Interviewer: The target is a hemerythrin domain-containing protein from an Elusimicrobiota bacterium: MSTATEQLLKDHKMVRKILEGFRTDNPRFPEILKTLQRVVLGHAWFEDEFLLPALKARPLIFKPFWVEISQEHEDIAALLALLRKTKLQERNPVEARVLTLRSLLDTHFAKEEDALFPLAEKVISEEGLTRMAVAMERRKNEVREVSKT

The starting antibody Fv, numbered sequentially along each chain, is: VH: EVQLLESGGGVVQPGGSLRLSCAASGFAINRSRMNWVRQAPGRGLEWVSAISSSGTSTYYADSVKGRFTISRDNSKNTLYLQMNSLRAEDTAVYYCAKQDFIIGDDVFVESILYWGQGTLVTVSS VL: DIVMTQSPLSLPVTPGEPASISCRSSQSLLNDGGYSFLDWYLQKPGQSPQLLIYLVSNRFSGVPDRFSGSGSGTDFTLKISRVEAEDVGVYYCMQNTDFTLTFGQGTRLEIK

Here is the predicted structure of the unmutated complex.
């Protein structure tokens, strides 16, 4: 049974793979952008709803770290929404926003891999992280059922 | 191994400008919070500025707000400090400093762990 | 900015004797969890600063156990149980509580 941090790391690997095709010259760019938005925002939502609250109950960490993580989630969401509204004919804005998004995701995932996930694994038991993973998967399935209706 | 090498110091008149550079090696500069810290001759350390690992948040000491701008270029793995409207009290050795996480048994902190050798800025008429 | 005040500013010590350095902040460094975000640094002659103590009392890797830190809130102390010749330098406290960092003025430790 995988833990919550193991599942979140798998999300990082999935996003990095999606990014390999995330280029303005790819005919599937609009489809890839839609998939990227869904996976990245879902990933951030699970961190915000499950992982971060569990860690914030143990206020052991430097205040700017929490503020910066939360702001990065908002910045990523805003940039993805902006890209969804940008017409592909506007090549320079689209290309600039793609580069900004790549840089922001790279640094954000690195911060999580270097600090957030190791912290979670240290202060939450393996059993706790496994229960969290079950809760995350149950919620993911509930979202899928609602979107079908 | 982490290494930080500052450059761009020199002598400048009051009201002038300088840009400091810090070439980083042994890590990607966009994976750490980076700082500038200065030390006037015969004086103590004074924190000047920081930039978050994402580059989206910048912070400044009150003494330099509005005059100094921290930035970086990830492709060159280099941190910068643009210093404008320089004053005599800005005369100091300027250190580039890397902040890292320390994960102990019951603690998790982000502290300055690596420092460069420093570059001297002298503001005199 | 939070002001950090150290005392004494000059500390001559006979080798083998203890030393104590005080650091006081202009406002509490406590977070909601009761932790005070205070680090201690040593700058040896001709060198860049190096971390000694983080989060009030935790020795950084490689720091001898003769160094200890204590305190909470606004008042903090660095102690050296038996001063050695290699301990010469300037000691700084630094608050790491919020978005800006501030150092104390420094305490110069010298062998008399």
């Amino acid at each position: 049974m995988s833990t919550a941090t193991e599942q979140l790391l798998k999300d990082h690997k999935m996003v990095r793979k999606i990014l390999e095709g995330f280029r303005t010259d790819n005919p599937r760019f609009p489809e890839i952008l839609k998939t990227l938005q869904r996976v990245v925002l879902g990933h951030a939502w699970f961190e915000d709803e499950f992982l971060l609250p569990a860690l914030k109950a143990r206020p052991l960490i430097f205040k700017p770290f929490w503020v910066e993580i939360s702001q990065e989630h908002e910045d990523i969401a805003a940039l993805l929404a902006l890209l969804r509204k940008t017409k592909l004919q506007e090549r320079n804005p689209v290309e600039a926003r793609v580069l900004t998004l790549r840089s922001l995701l790279d640094t954000h995932f690195a911060k999580e891999e270097d600090a957030l996930f190791p912290l979670a694994e240290k202060v939450i038991s393996e059993e706790g992280l496994t229960r969290m993973a079950v809760a995350m998967e149950r919620r993911k399935n509930e979202v899928r059922e609602v979107s079908k209706t | 191994e982490v290494q930080l090498l500052e450059s761009g110091g020199g002598v400048v008149q009051p009201g002038g400008s300088l840009r400091l550079s810090c070439a980083a090696s042994g890590f990607a500069i966009n994976r750490s919070r980076m700082n500038w810290v200065r030390q006037a001759p015969g004086r103590g350390l004074e924190w000047v500025s920081a930039i978050s690992s994402s580059g989206t948040s910048t912070y400044y000491a009150d003494s330099v707000k509005g005059r100094f701008t921290i930035s970086r270029d990830n492709s060159k793995n280099t941190l910068y400090l643009q210093m404008n409207s320089l004053r005599a009290e800005d005369t100091a050795v300027y250190y580039c400093a890397k902040q890292d996480f320390i994960i102990g048994d019951d603690v998790f902190v982000e502290s300055i762990l690596y420092w460069g050798q420093g570059t001297l800025v002298t503001v005199s008429s | 900015d939070i002001v950090m005040t150290q005392s004494p500013l000059s500390l001559p010590v006979t080798p083998g004797e203890p030393a104590s350095i005080s650091c006081r902040s202009s406002q509490s460094l406590l977070n909601d969890g009761g932790y005070s975000f205070l680090d201690w640094y040593l700058q040896k002659p001709g060198q860049s600063p190096q971390l000694l103590i983080y989060l009030v009392s935790n020795r950084f890797s490689g720091v001898p156990d003769r160094f200890s830190g204590s305190g909470s809130g606004t008042d903090f102390t660095l102690k050296i149980s038996r001063v050695e010749a290699e301990d010469v330098g300037v000691y700084y406290c630094m608050q790491n509580t919020d978005f800006t960092l501030t150092f104390g003025q420094g305490t110069r430790l010298e062998i008399k």

Designer: All structures and binding effects here are computed, and would need experiments to confirm them.

Interviewer: Would light D98A, in CDR-L3, be expected to raise or lower binding?

Designer: Lower it sharply, most likely. Light D98 forms a salt bridge with target K63, which alanine cannot do, and the variant has no reliable pose.

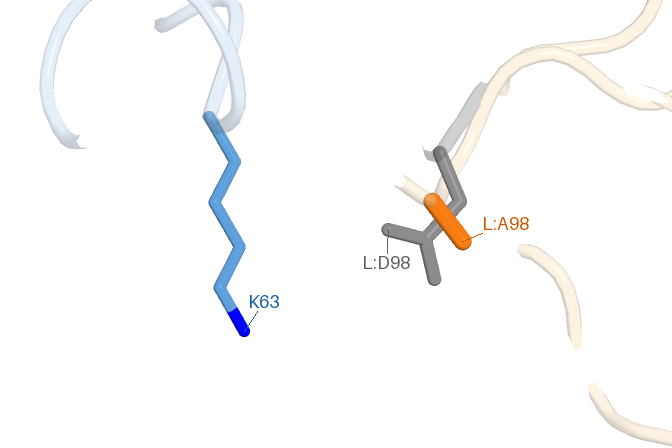
Light D98A beside target K63, with the old side chain gray, the new one orange and target residues blue. The close-ups each come from a single predicted structure, whose polar contacts are dashed; a bond that most other predictions lack is treated as absent in the text.

Interviewer: How does heavy S54Y, in CDR-H2, change predicted binding?

Designer: It erodes it. The serine hydrogen-bonds to target E72. Tyrosine instead lies against T107, A110 and K111 and hydrogen-bonds to D114, while light D98 and F99 lose target K63. Accommodating the ring may shift the whole antibody.

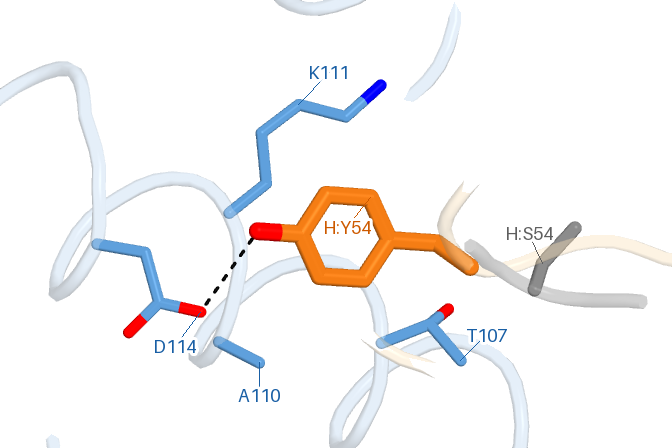
Heavy S54Y with target T107, A110, K111 and D114, the old binder overlaid on the new pose.

Interviewer: How would heavy Y59S, heavy I103E and light G33S together change engagement?

Designer: They are predicted to weaken it greatly, leaving no dependable pose. Beforehand, heavy Y59 hydrogen-bonds to target E68, heavy I103 rests against K122, and light G33 grazes P59. Shortening the tyrosine or charging the isoleucine's position could be costly, but their effects can't be separated.

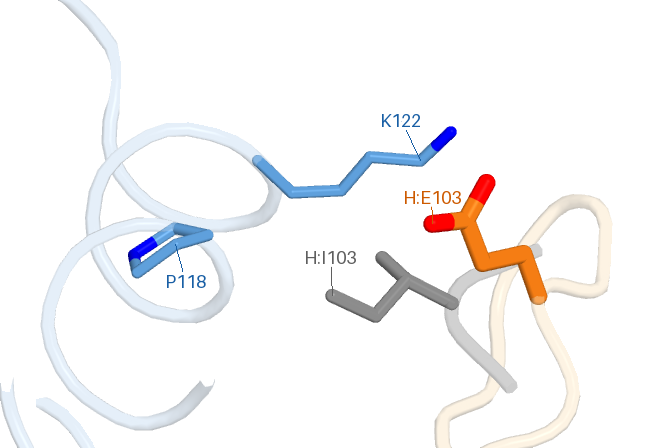
Heavy I103E near target P118 and K122.

Interviewer: Does heavy E110L, in CDR-H3, retain less predicted affinity than the running best?

Designer: Yes, far less is predicted. The glutamate packs against target F62. Leucine might seem a natural partner for that ring, yet no convincing pose emerges. The contacts don't explain why.

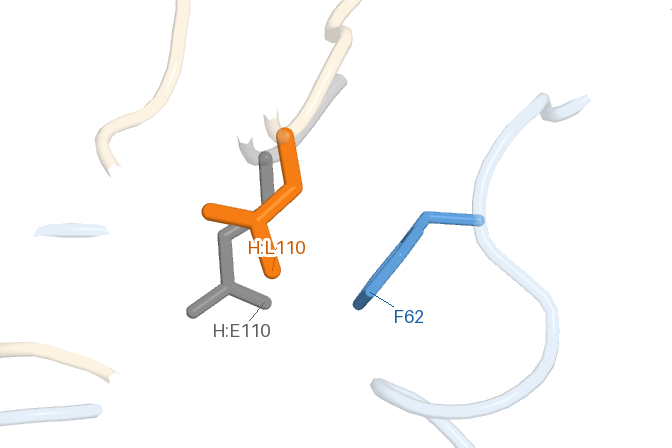
Heavy E110L beside target F62.

Interviewer: Is light D32A, in CDR-L1, predicted to raise or lower binding?

Designer: Lower it, most likely. The aspartate only brushes target P59, alanine makes no lasting contact, and light F99 loses target K63. The effect may be indirect, through the loop's shape.

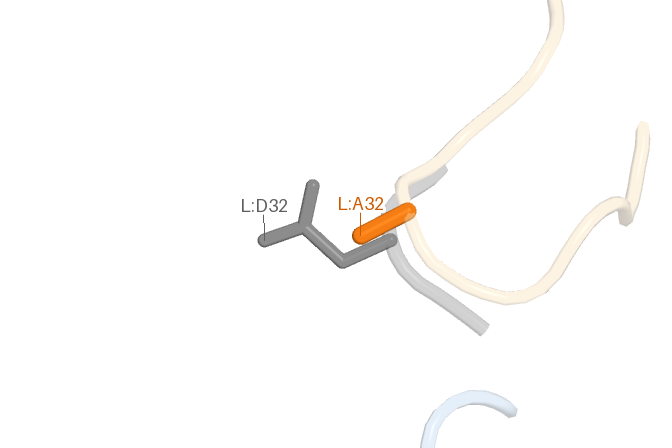
Light D32A, with no target residue close enough to draw.

Interviewer: What does heavy R33E, in CDR-H1, do to modelled binding?

Designer: It erodes predicted binding severely, with no settled pose. The arginine forms a salt bridge with target E68, so reversing its charge probably turns attraction into repulsion.

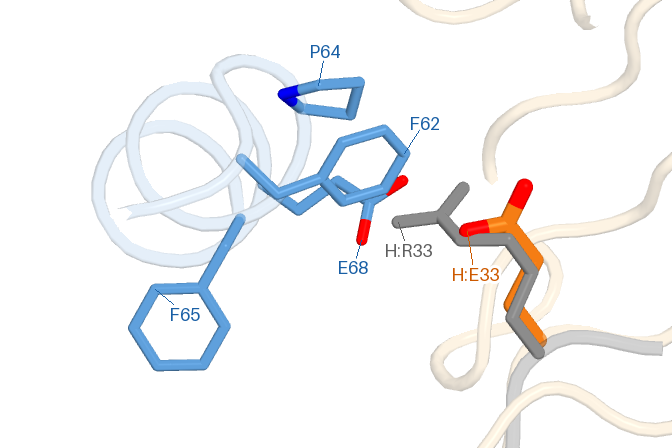
Heavy R33E overlaid on the earlier pose, with target F62, P64, F65 and E68.

Interviewer: How would light D98N change engagement?

Designer: It is expected to weaken it greatly; the complex can't be placed with confidence. Asparagine keeps roughly the aspartate's shape but cannot form the salt bridge to target K63. Together with the alanine result, that suggests the charge matters in the starting design.

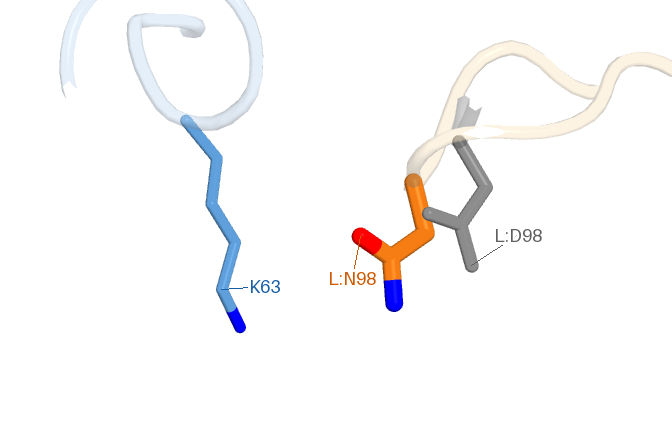
Light D98N beside target K63.

Interviewer: Does heavy S57R, in CDR-H2, retain less computed affinity than the running best?

Designer: No, it is predicted to hold more. The serine hardly reaches target E68. Arginine packs against and hydrogen-bonds to Q71 and forms a salt bridge with D75, although light F99 loses target K63. Its length and positive charge seem to suit this acidic stretch. This becomes the running best.

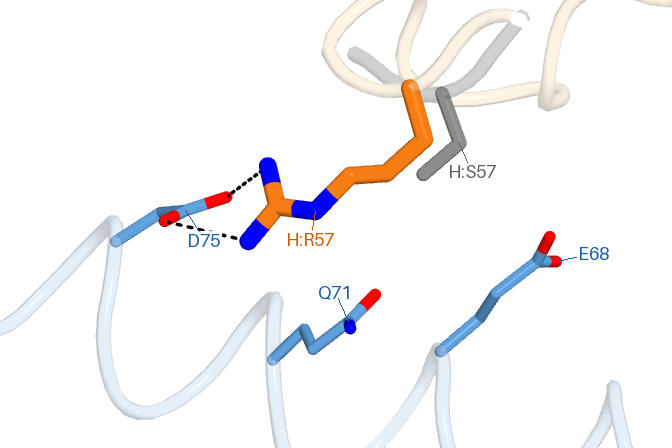
Heavy S57R with target E68, Q71 and D75.

Interviewer: Relative to that design, would heavy R31Y, in CDR-H1, be expected to raise or lower binding?

Designer: Lower it a great deal, most likely. The arginine lies against target A110 and pairs with D114, whereas tyrosine yields no trustworthy pose. A rigid, bulky ring may be unable to fit there while keeping a polar contact with D114.

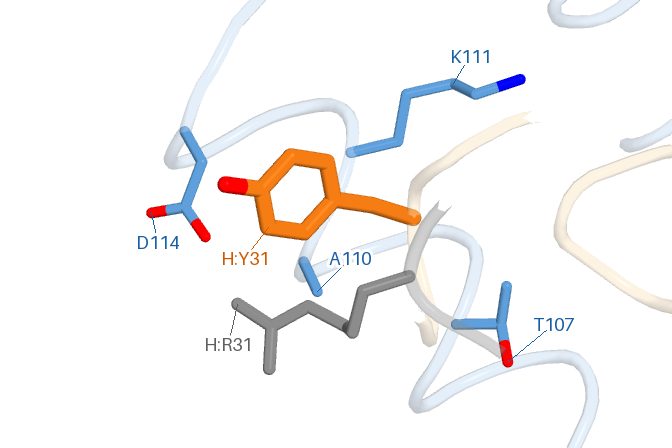
Heavy R31Y with target T107, A110, K111 and D114.

Interviewer: How does light N31G, in CDR-L1, change computed binding?

Designer: It erodes it badly in the prediction, and the pose becomes uncertain. The asparagine hydrogen-bonds to the backbone of target P59. Glycine has no side chain to make that bond and may also loosen the antibody's loop.

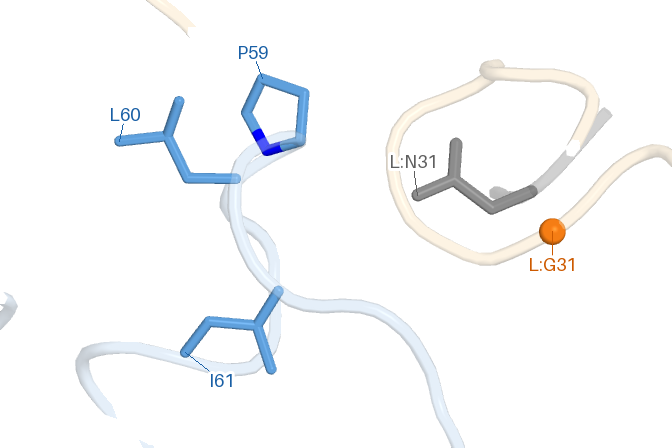
Light N31G near target P59, L60 and I61.

Interviewer: How would heavy F101Y, in CDR-H3, change engagement?

Designer: It is expected to strengthen it. Both rings pack against target F65 and A115. Elsewhere, heavy N30 makes a hydrogen bond to target D106, heavy I103 gains L119, and heavy F108 gains F62. The added hydroxyl has no clear partner, so it may help by adjusting how the loop sits. It joins heavy S57R in the running best.

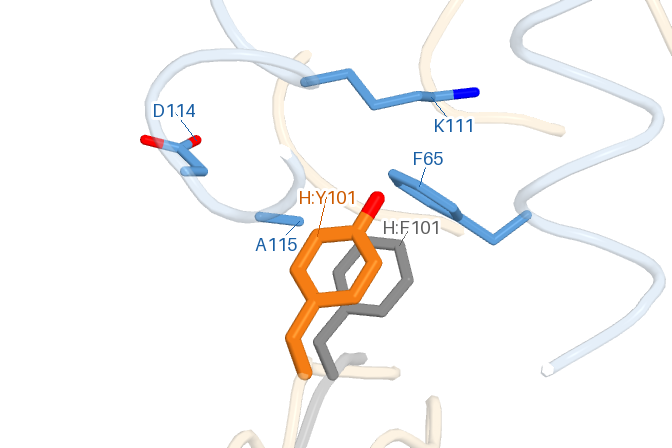
Heavy F101Y with target F65, K111, D114 and A115.

Interviewer: With heavy R31N, heavy Y59F and light F37S together, is less affinity expected?

Designer: No, more is predicted, and all three are carried forward. Heavy N31 keeps the packing on target A110 and replaces the D114 salt bridge with a hydrogen bond, so a positive charge isn't essential there. Heavy position 59 gives up a faint touch on target E68, and light position 37 loses its packing on F62.

Elsewhere, heavy S53 and framework residue N74 gain hydrogen bonds to target K111 and T107, respectively. Heavy R33 trades its E68 salt bridge for packing on P64, and heavy N30 leaves T107. The antibody seems to resettle, and no single mutation can take the credit.

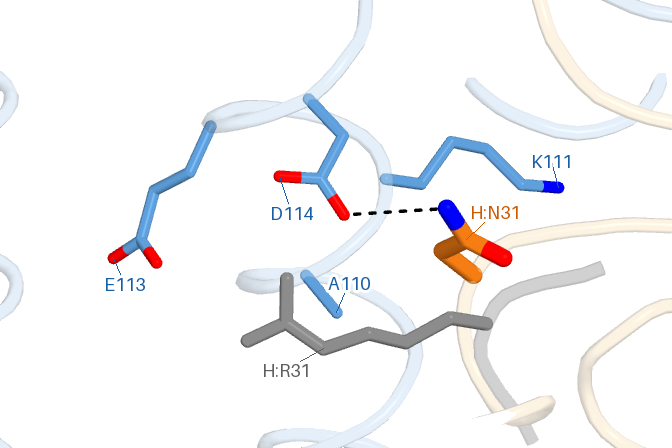
Heavy R31N with target A110, K111, E113 and D114.

Interviewer: Would heavy S53A, heavy Y101F and light F99G together be predicted to raise or lower binding?

Designer: Lower it steeply, most likely, with no credible pose. Alanine cannot make heavy S53's hydrogen bond to target K111. Glycine removes the light F99 ring from target P64, V67 and E68, and heavy Y101F undoes a favorable mutation beside F65 and A115. Any of these could contribute.

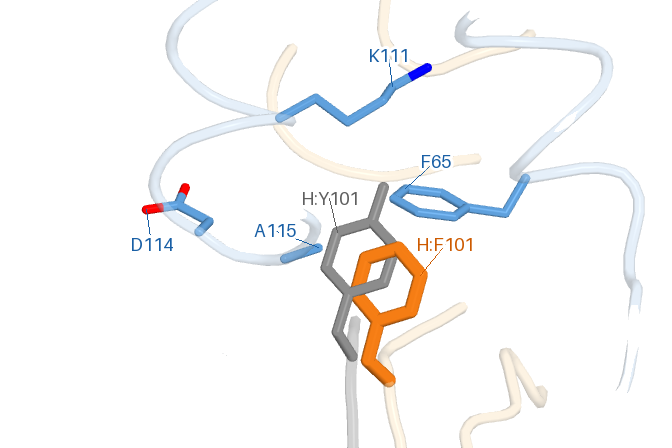
Heavy Y101F with target F65, K111, D114 and A115.

Interviewer: What do heavy S52D, heavy S53L and light D32Y do to modelled binding?

Designer: They erode predicted binding drastically, and no firm pose remains. Heavy S52 skims target E68, which could repel an aspartate. Leucine at heavy 53 cannot hydrogen-bond to target K111, and tyrosine adds bulk where light D32 just meets I61. The round doesn't show which matters most.

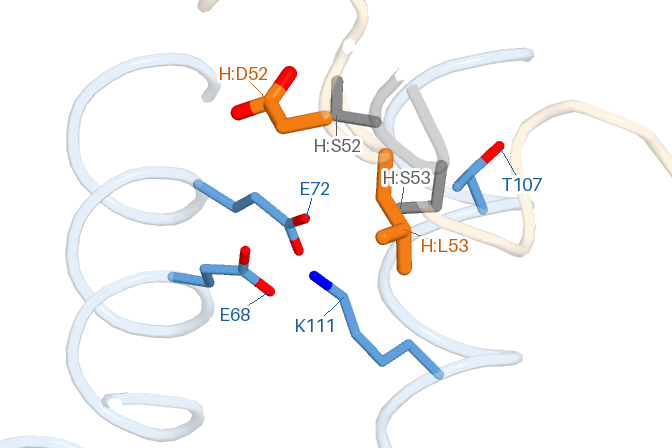
Heavy S53L and S52D with target E68, E72, T107 and K111.

Interviewer: How would heavy I103W, in CDR-H3, change engagement?

Designer: It is predicted to weaken it greatly. Isoleucine packs against target A115, P118, L119 and K122; tryptophan keeps only the first three. Heavy T56 gains a hydrogen bond to target D75, and the heavy G104 backbone gains one to K122. However, heavy F108 loses target F62, light Y35 loses P59, and light F99 loses E68. The larger ring may push neighboring loops out of place.

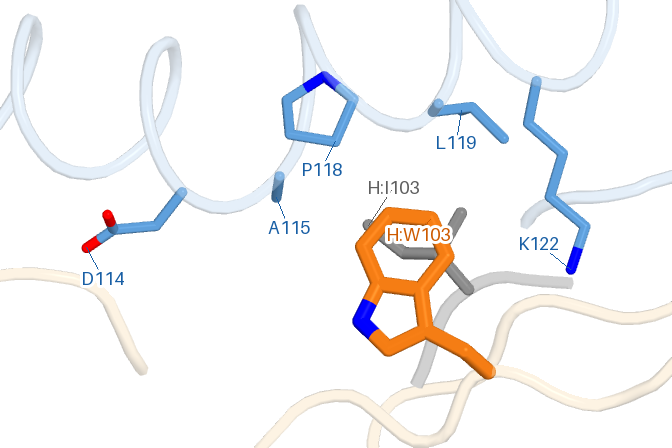
Heavy I103W with target D114, A115, P118, L119 and K122.

Interviewer: Which design is best overall?

Designer: The one carrying heavy R31N, S57R, Y59F and F101Y with light F37S. It has a confidently modelled interface and is predicted to bind far better than the start.

Its sequence is: VH: EVQLLESGGGVVQPGGSLRLSCAASGFAINNSRMNWVRQAPGRGLEWVSAISSSGTRTFYADSVKGRFTISRDNSKNTLYLQMNSLRAEDTAVYYCAKQDYIIGDDVFVESILYWGQGTLVTVSS VL: DIVMTQSPLSLPVTPGEPASISCRSSQSLLNDGGYSSLDWYLQKPGQSPQLLIYLVSNRFSGVPDRFSGSGSGTDFTLKISRVEAEDVGVYYCMQNTDFTLTFGQGTRLEIK

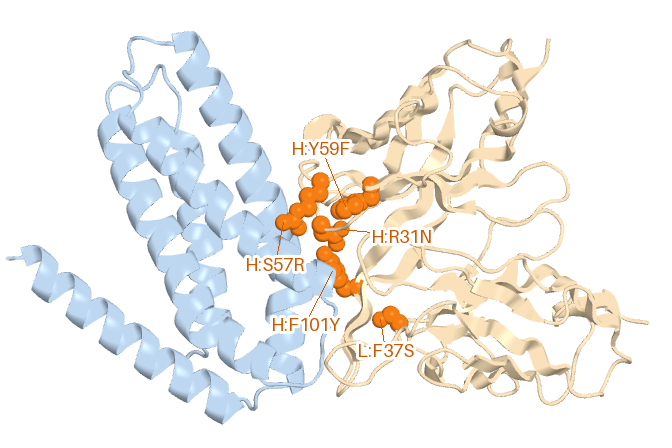
The final complex, target pale blue and binder pale orange, with side chains that differ from the start as orange spheres.

Interviewer: What does this target want from a binder?

Designer: The predictions favor hydrophobic packing on target F62, F65, A115 and L119, supplied by a tyrosine at heavy 101, a moderately sized isoleucine at 103 and an aromatic at 108. On the light chain, the rings of Y35 and F99 cover target P59 and the P64/V67 patch, while N31 hydrogen-bonds to the target backbone, now at I61.

Alongside, they favor compact hydrogen-bonding side chains: heavy N30, N31, S53 and N74, meeting target D106, D114, K111 and T107, respectively. Heavy 57 suits a long arginine reaching target Q71. They also favor keeping light D32, light D98 and heavy E110, though the final contacts don't fully explain this: light D98's salt bridge is gone, and heavy E110 lies near the like-charged target E68.

They argue against bulky aromatics at heavy 31, 54 and 103, a negative charge at heavy 33, and stripping the side chain from light N31.